# Shaping an antibody around an aspartate on ribosomal protein bL17

An aspartate on a helix sat at the heart of this site on bL17, a large ribosomal subunit protein from the PVC group of bacteria. The binder was an antibody Fv. All structures and binding effects here came from computation, and none was measured in a laboratory.

Target: MQHARKKFRVGRTSSHNRCMLANMLKSLIHNERIETTLPKAKELRRHADKMITLAKKNTLAARRLAVGRLMVRYNTLTSKEARQVKAGDLSAYNVDRRVIGKLFDVLATRFSSRNGGYTRILKLQNRVGDNAQKCIIEFLA

Starting Fv: VH: EVQLVESGGGLVQPGGSLRLSCAASGFTDDYQLYHWVRQAPGKGLEWVAYILAQYGVTYYADSVKGRFTISADTSKNTAYLQMNSLRAEDTAVYYCARILLGYGFGGFAYWGQGTLVTVSS VL: DIQMTQSPSSLSASVGDRVTITCRASQSDIISVAWYQQKPGKAPKLLIYSTDTLASGVPSRFSGSRSGTDFTLTISSLQPEDFATYYCQQRTVKSSTFGQGTKVEIK

Co-folded model of the target and the binder:
Amino acid sequence: MQHARKKFRVGRTSSHNRCMLANMLKSLIHNERIETTLPKAKELRRHADKMITLAKKNTLAARRLAVGRLMVRYNTLTSKEARQVKAGDLSAYNVDRRVIGKLFDVLATRFSSRNGGYTRILKLQNRVGDNAQKCIIEFLA
Amino acid sequence: EVQLVESGGGLVQPGGSLRLSCAASGFTDDYQLYHWVRQAPGKGLEWVAYILAQYGVTYYADSVKGRFTISADTSKNTAYLQMNSLRAEDTAVYYCARILLGYGFGGFAYWGQGTLVTVSS
Amino acid sequence: DIQMTQSPSSLSASVGDRVTITCRASQSDIISVAWYQQKPGKAPKLLIYSTDTLASGVPSRFSGSRSGTDFTLTISSLQPEDFATYYCQQRTVKSSTFGQGTKVEIK
């Protein structure tokens, strides 16, 4: 039986929605823009803005919260890989490590003078079947 | 393999100007976040400024704000510190530094050798 | 901005001694601290970042810890090459602050 809601929700369960949000946030942080539907982009914008604000706090507690919300996994590095990372080559990090590092090292610094509103949504042509408006969400310049 | 090399230090009169350079090599990231840190003779370390060169974001210590300008040429992997209206208290070794990328709160893992600036009459 | 009050300003110690250097942050809303070693005429060398993580190539006799707003660098058994000046550092997304330094001298 369908829910008594006006419209079909994004995702299926609270746990599924959290995993999908974490993956979309990591993709947005990693790529600085992603294509999605308007309902998902609006949800993602709120969480992305909070994530940048959290990173700007420059605290260990903020990092732990970000790691938890993004469901970050740390990969093990060899001695050679560790030297490459020290030299500024992030290729040995998995995506999750690169995302958390980019969030705190780059995005927090990039937006250090701005207070909120770190993303924008650009509408695209709708999907076939007109089920949801397609759009791009991206970080501001 | 990675290296930071400062240049442009020298003797200058009070009120004068000097431009320091920091040439980076062996770094593979596009962000190019540079810091300047100075140390007066016999004194401790003092942070001066940073630039996140890819996005043109800068910040300055209050002691140099309005007198110093940090800039970069990302195509040359080089940061610059333009120092104007120099004072005797600006006499220091000036270091270029970059953070340990990928941890968010990494320390300055990479330092140049420093370049001496002397401001005296 | 956060201020870092480093103590002691200097100390004398013998090879093999346990040495402890403390930085106190002016604020309790949690920062991450780095520690540096500097020898005369040289650039600083990163020892510890993120409060307690050893930088690459740093001997295990160095350790960092935290209790509240007090951050501590410990050298468990001082070696001849450890006679130097040590600095703590905190940074924000806008600025950075170093402690005043601690000179570790041979007794």

Numbering runs sequentially along each chain. Binder residues carry VH or VL, and unprefixed residues are the target's.

Initially, CDR-H3 wrapped that aspartate, D105, and reached R63 and F104. CDR-H2 covered T109 and R110, while VL met the stretch from K56 to L60. Each candidate was compared with the parent sequence, the best design up to that point.

## Candidate 1

Bearing VH T28S, VH G104N and VL I30Y, the binder was predicted to bind far less strongly. No reliable pose emerged. VH T28 had grazed G88, VL I30 had rested against T59 and L60, and the VH G104 backbone had hydrogen-bonded to D105. Replacing glycine can strain a loop, but no single cause was isolated.

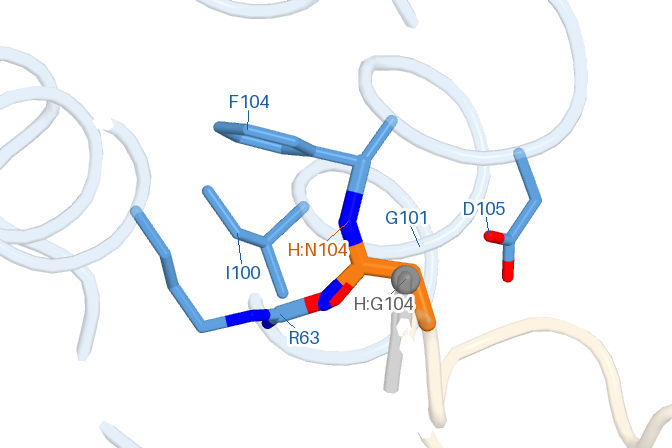
VH G104N near R63, F104 and D105, with the old side chain gray, the new one orange and target residues blue. In every panel, a dashed line is a polar contact in that particular model; the text follows the consensus of the predictions, so the two can differ.

## Candidate 2

Introduced into the parent sequence, VH Y110E produced a large loss in predicted binding. The complex could not be modelled confidently. This CDR-H3 tyrosine had only brushed A87 and G88, too little to explain the loss, so its ring may have supported the loop itself.

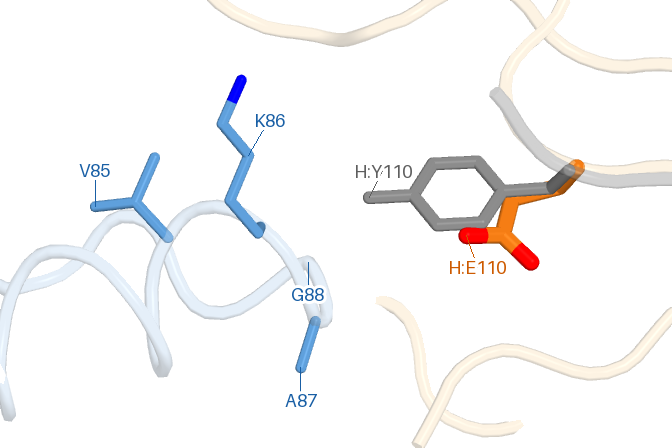
VH Y110E beside K86, A87 and G88.

## Candidate 3

VH L101Y, VH G104R and VL I30H were expected to leave the binder much less able to bind. The pose was uncertain. Both VH positions had contacted D105, and VL I30 had met T59 and L60. Arginine might complement an aspartate, but here it could also have faced repulsion from R63.

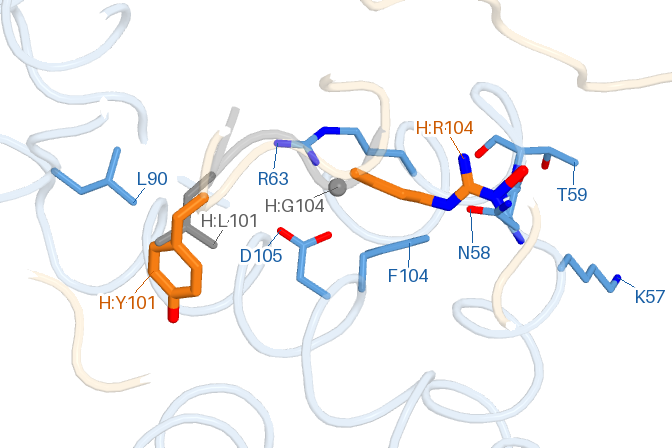
VH G104R and VH L101Y near R63, F104 and D105.

## Candidate 4

With VH I99L and VL V93I, the computed strength of binding shrank. VL I93 kept K56 and S112 and traded A108 for N58. VH L99 lost its hold on D105, as did VH L101 and VH G102, suggesting that even a conservative swap could unsettle CDR-H3.

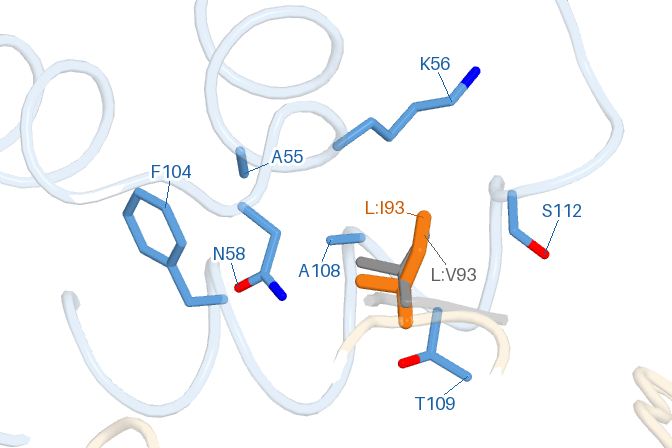
VL V93I among K56, N58, A108 and S112.

## Candidate 5

For predicted binding, VL Q90L was detrimental. The CDR-L3 glutamine had lightly touched N58, while leucine made no lasting contact. VL I30 also left T59. Glutamine here often braces the loop through hydrogen bonds, which leucine's side chain cannot make.

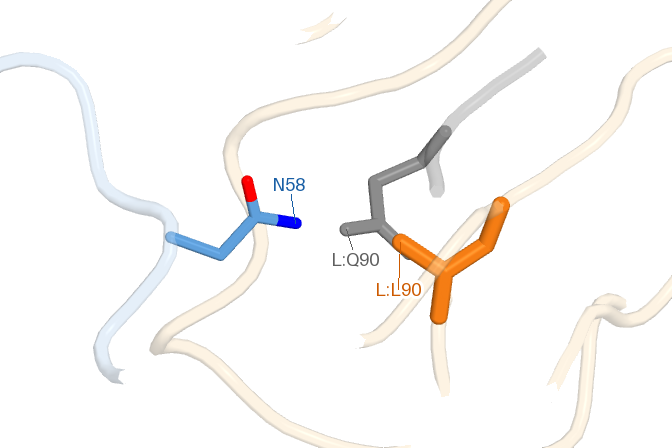
VL Q90L near N58.

## Candidate 6

Carrying VH Y31I, VH G104W and VL S56Q, the binder was modelled to bind less strongly. VH I31 still met V106, and VL Q56 still met K86. The tryptophan lay against T59, L60, R63 and F104, but glycine's backbone bond to D105 vanished, as did the bond from VH Y55 to E32. Extra packing apparently did not compensate.

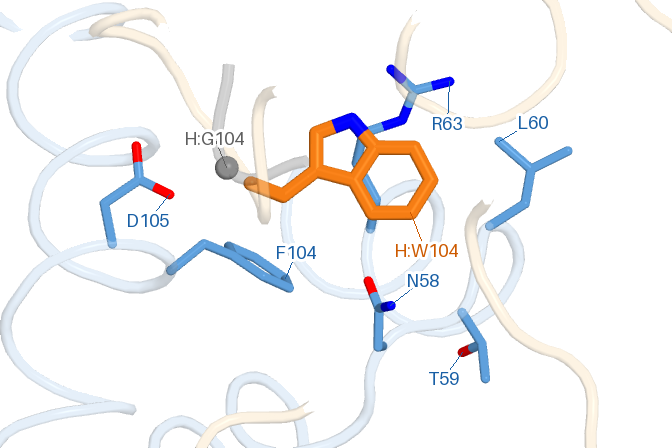
VH G104W against T59, L60, R63 and F104.

## Candidate 7

In the parent sequence, VH F27R, VH T28S and VH Y110L produced a steep drop in predicted binding. VH F27 had made no stable target contact, and the other two lost their faint ones around G88. VL R91 gained a salt bridge to D105, but VH G102 lost its bond there. Removing two aromatic rings may have loosened the loops.

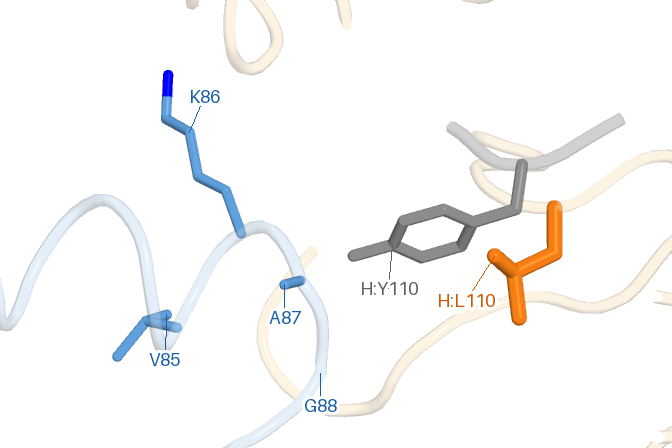
VH Y110L beside K86, A87 and G88.

## Candidate 8

The variant with VH Y55E, VH F105I and VL R91K was expected to be far less able to bind. It found no dependable pose. The mutations disturbed three areas at once: tyrosine's contacts with E32 and R110, phenylalanine's seat among N58, T59, R63 and F104, and arginine's backbone bond to N58.

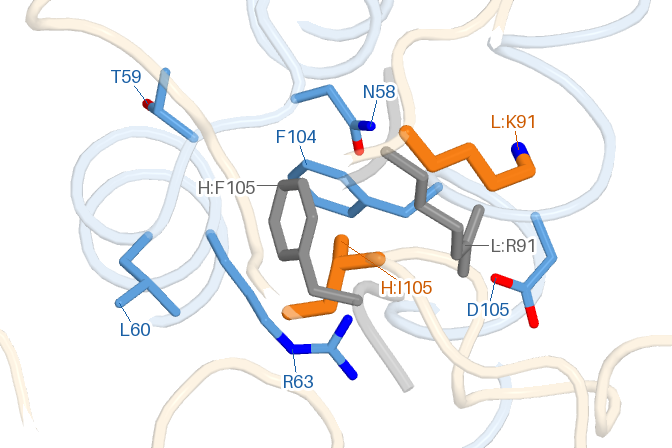
VH F105I and VL R91K near N58, R63 and F104.

## Candidate 9

For VH I99K, VH L101I and VH F105W together, predicted binding strength fell. Lysine replaced packing on D105 with a salt bridge, but VH I101 only skimmed that aspartate, and VH W105 kept just N58 from phenylalanine's contacts. The charge pair seemingly could not offset the thinner packing.

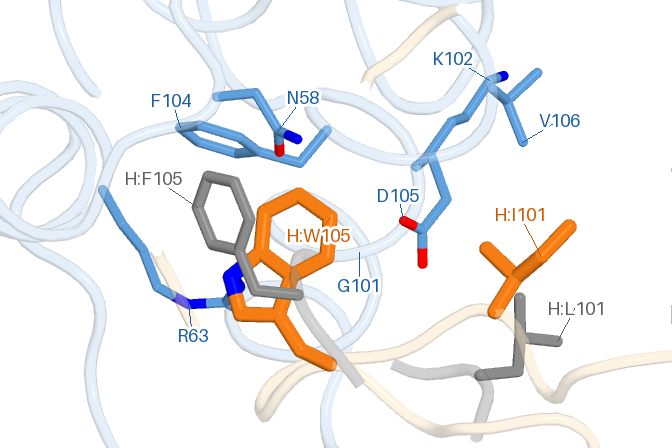
VH F105W and VH L101I near N58, F104 and D105.

## Candidate 10

The pairing of VH Y103E and VL I31Y was beneficial for predicted binding, and it became the parent sequence. VH E103 kept tyrosine's backbone bond to R63 and its bond to Y93, but lost the one to D105. VL Y31 grazed K57 and N58 instead of L60. Glutamate may have suited the nearby arginines, although no salt bridge appeared and neither mutation was tested alone.

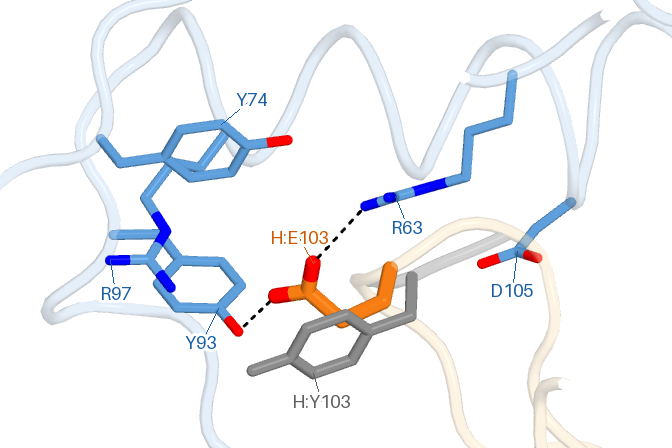
VH Y103E near R63, Y93 and R97.

## Candidate 11

Bearing VL I30Y, the binder was predicted to bind more strongly, and the mutation was carried forward. Isoleucine by now barely reached T59, tyrosine made no persistent contact, and VH Y50 lost a bond to S112, so contacts did not explain the gain. The same mutation had appeared in candidate 1, where its companions or the earlier parent sequence may have masked it.

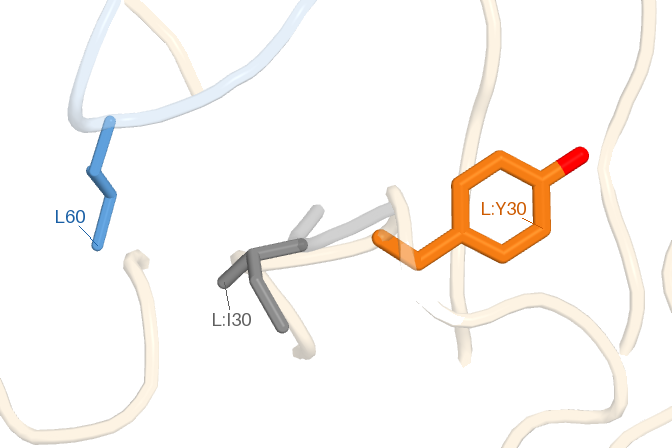
VL I30Y near L60.

## Candidate 12

Added to the parent sequence, VH Y55L, VH G102A and VH F105I produced a severe loss in computed binding. No trustworthy pose remained. The replaced residues had bonded to R110, bonded to D105 and packed beside F104, respectively. As in candidate 8, the rings at VH Y55 and VH F105 went together, so their effects could not be separated.

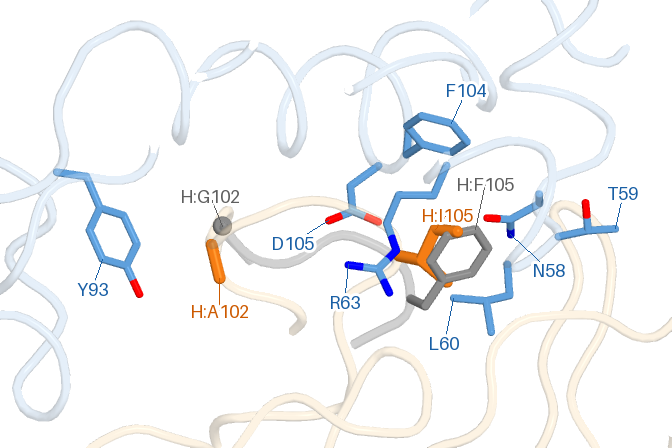
VH F105I and VH G102A near R63, F104 and D105.

## Candidate 13

VH Y59T, VH F105W and VL Y31W were expected to leave the binder better able to bind, and all three were kept. Threonine gave up tyrosine's bond to S113 and barely reached S112. VH W105 lay against K57, N58 and F104 and added a backbone bond to D105. VL W31 bonded backbone to backbone with N58 and covered T59, L60 and R63, which VH F105 had occupied. The tryptophans may have complemented each other, as they could not in candidate 9.

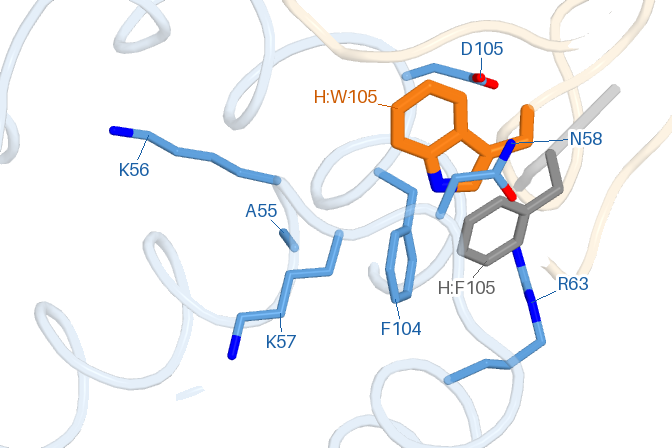
VH F105W among K57, N58, F104 and D105.

## Candidate 14

With VH G102A and the framework mutation VL Y49W, modelled binding strength declined. The tryptophan grazed R63 instead of K86. Alanine touched Y93, but VH positions 102 and 104 both lost their backbone bonds to D105. The added methyl group may have distorted the turn.

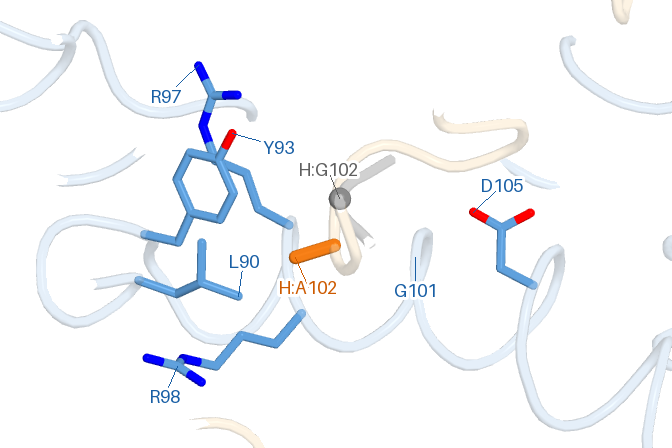
VH G102A near Y93 and D105.

## Candidate 15

For predicted binding, VH Y50H with VL R91S was highly detrimental. The shorter histidine lost tyrosine's bond to S112 and scarcely reached T109. Serine lost arginine's backbone bond to N58, and VH W105 slipped from K57 and D105. The larger side chains had probably helped hold the interface in register.

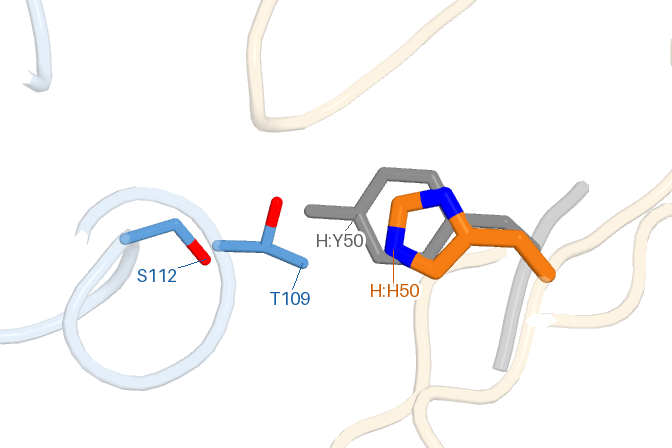
VH Y50H beside T109 and S112.

## Candidate 16

Carrying VL S32L, the binder was predicted to bind less strongly. Leucine still bonded to N58 through its backbone and added packing on N58, T59 and L60. However, VL W31 lost its N58 bond and L60 contact, and VL D29 left T59. The bulkier residue seemed to compete with its neighbours.

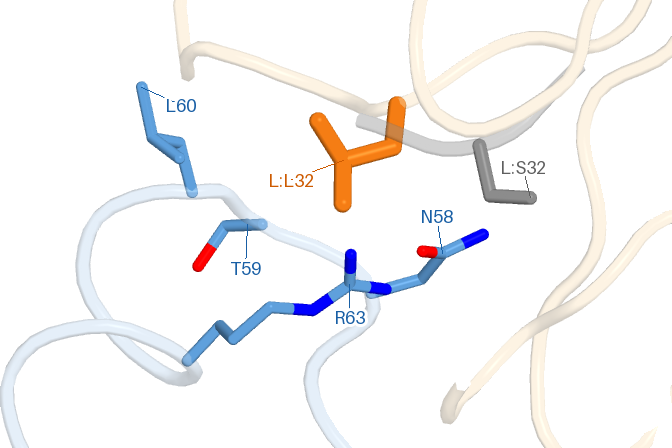
VL S32L against N58, T59 and L60.

## Candidate 17

Introduced together, VH L101I and VL D29S produced a large loss in expected binding. As in candidate 9, isoleucine only skimmed D105, perhaps because it branches closer to the backbone than leucine. Serine lost aspartate's contact with T59, and VL S32 lost its bond to N58.

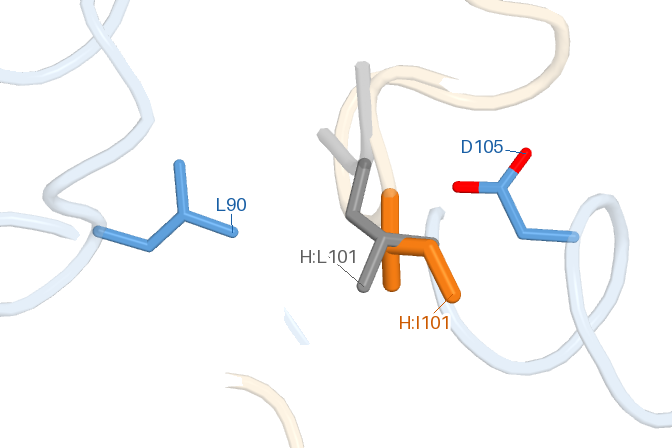
VH L101I near L90 and D105.

## What this target wants

The best design was candidate 13, with a confidently modelled interface and far better predicted binding than the start. It differed from the start by VH Y59T, VH Y103E, VH F105W, VL I30Y and VL I31W.

Final Fv: VH: EVQLVESGGGLVQPGGSLRLSCAASGFTDDYQLYHWVRQAPGKGLEWVAYILAQYGVTTYADSVKGRFTISADTSKNTAYLQMNSLRAEDTAVYYCARILLGEGWGGFAYWGQGTLVTVSS VL: DIQMTQSPSSLSASVGDRVTITCRASQSDYWSVAWYQQKPGKAPKLLIYSTDTLASGVPSRFSGSRSGTDFTLTISSLQPEDFATYYCQQRTVKSSTFGQGTKVEIK

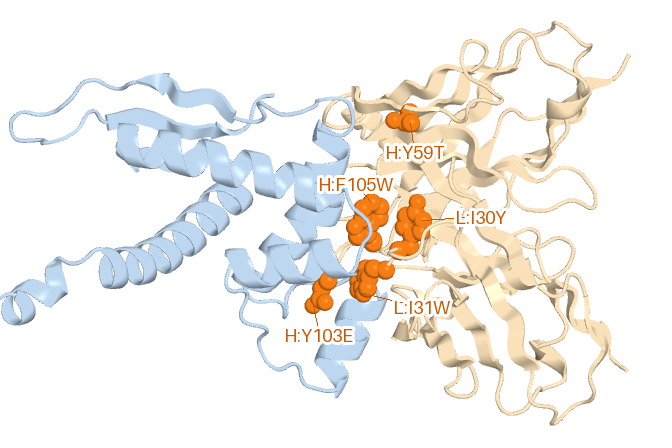
The final complex, with the target pale blue, the binder pale orange and mutated side chains as orange spheres.

The predictions favored surrounding D105 with backbone hydrogen bonds from VH G102, VH G104 and VH W105, flanked by the aliphatic VH I99 and VH L101. They favored tryptophans at VH 105 and VL 31 over N58, T59, L60, R63 and F104, with a small VL S32 alongside and VL R91 bonding to N58. Tyrosines at VH 50 and VH 55 supplied both packing and hydrogen bonds around T109, R110 and S112. VH E103 suited R63 and Y93, and VL Y30 helped without steady contact.

The predictions argued against replacing the two CDR-H3 glycines, crowding VL W31, or changing VH Y110 and VL Q90, which mattered despite their sparse contacts. Every candidate that gained a salt bridge to D105 fared worse. Most mutations came in groups, however, so preferences at individual positions remain inferences.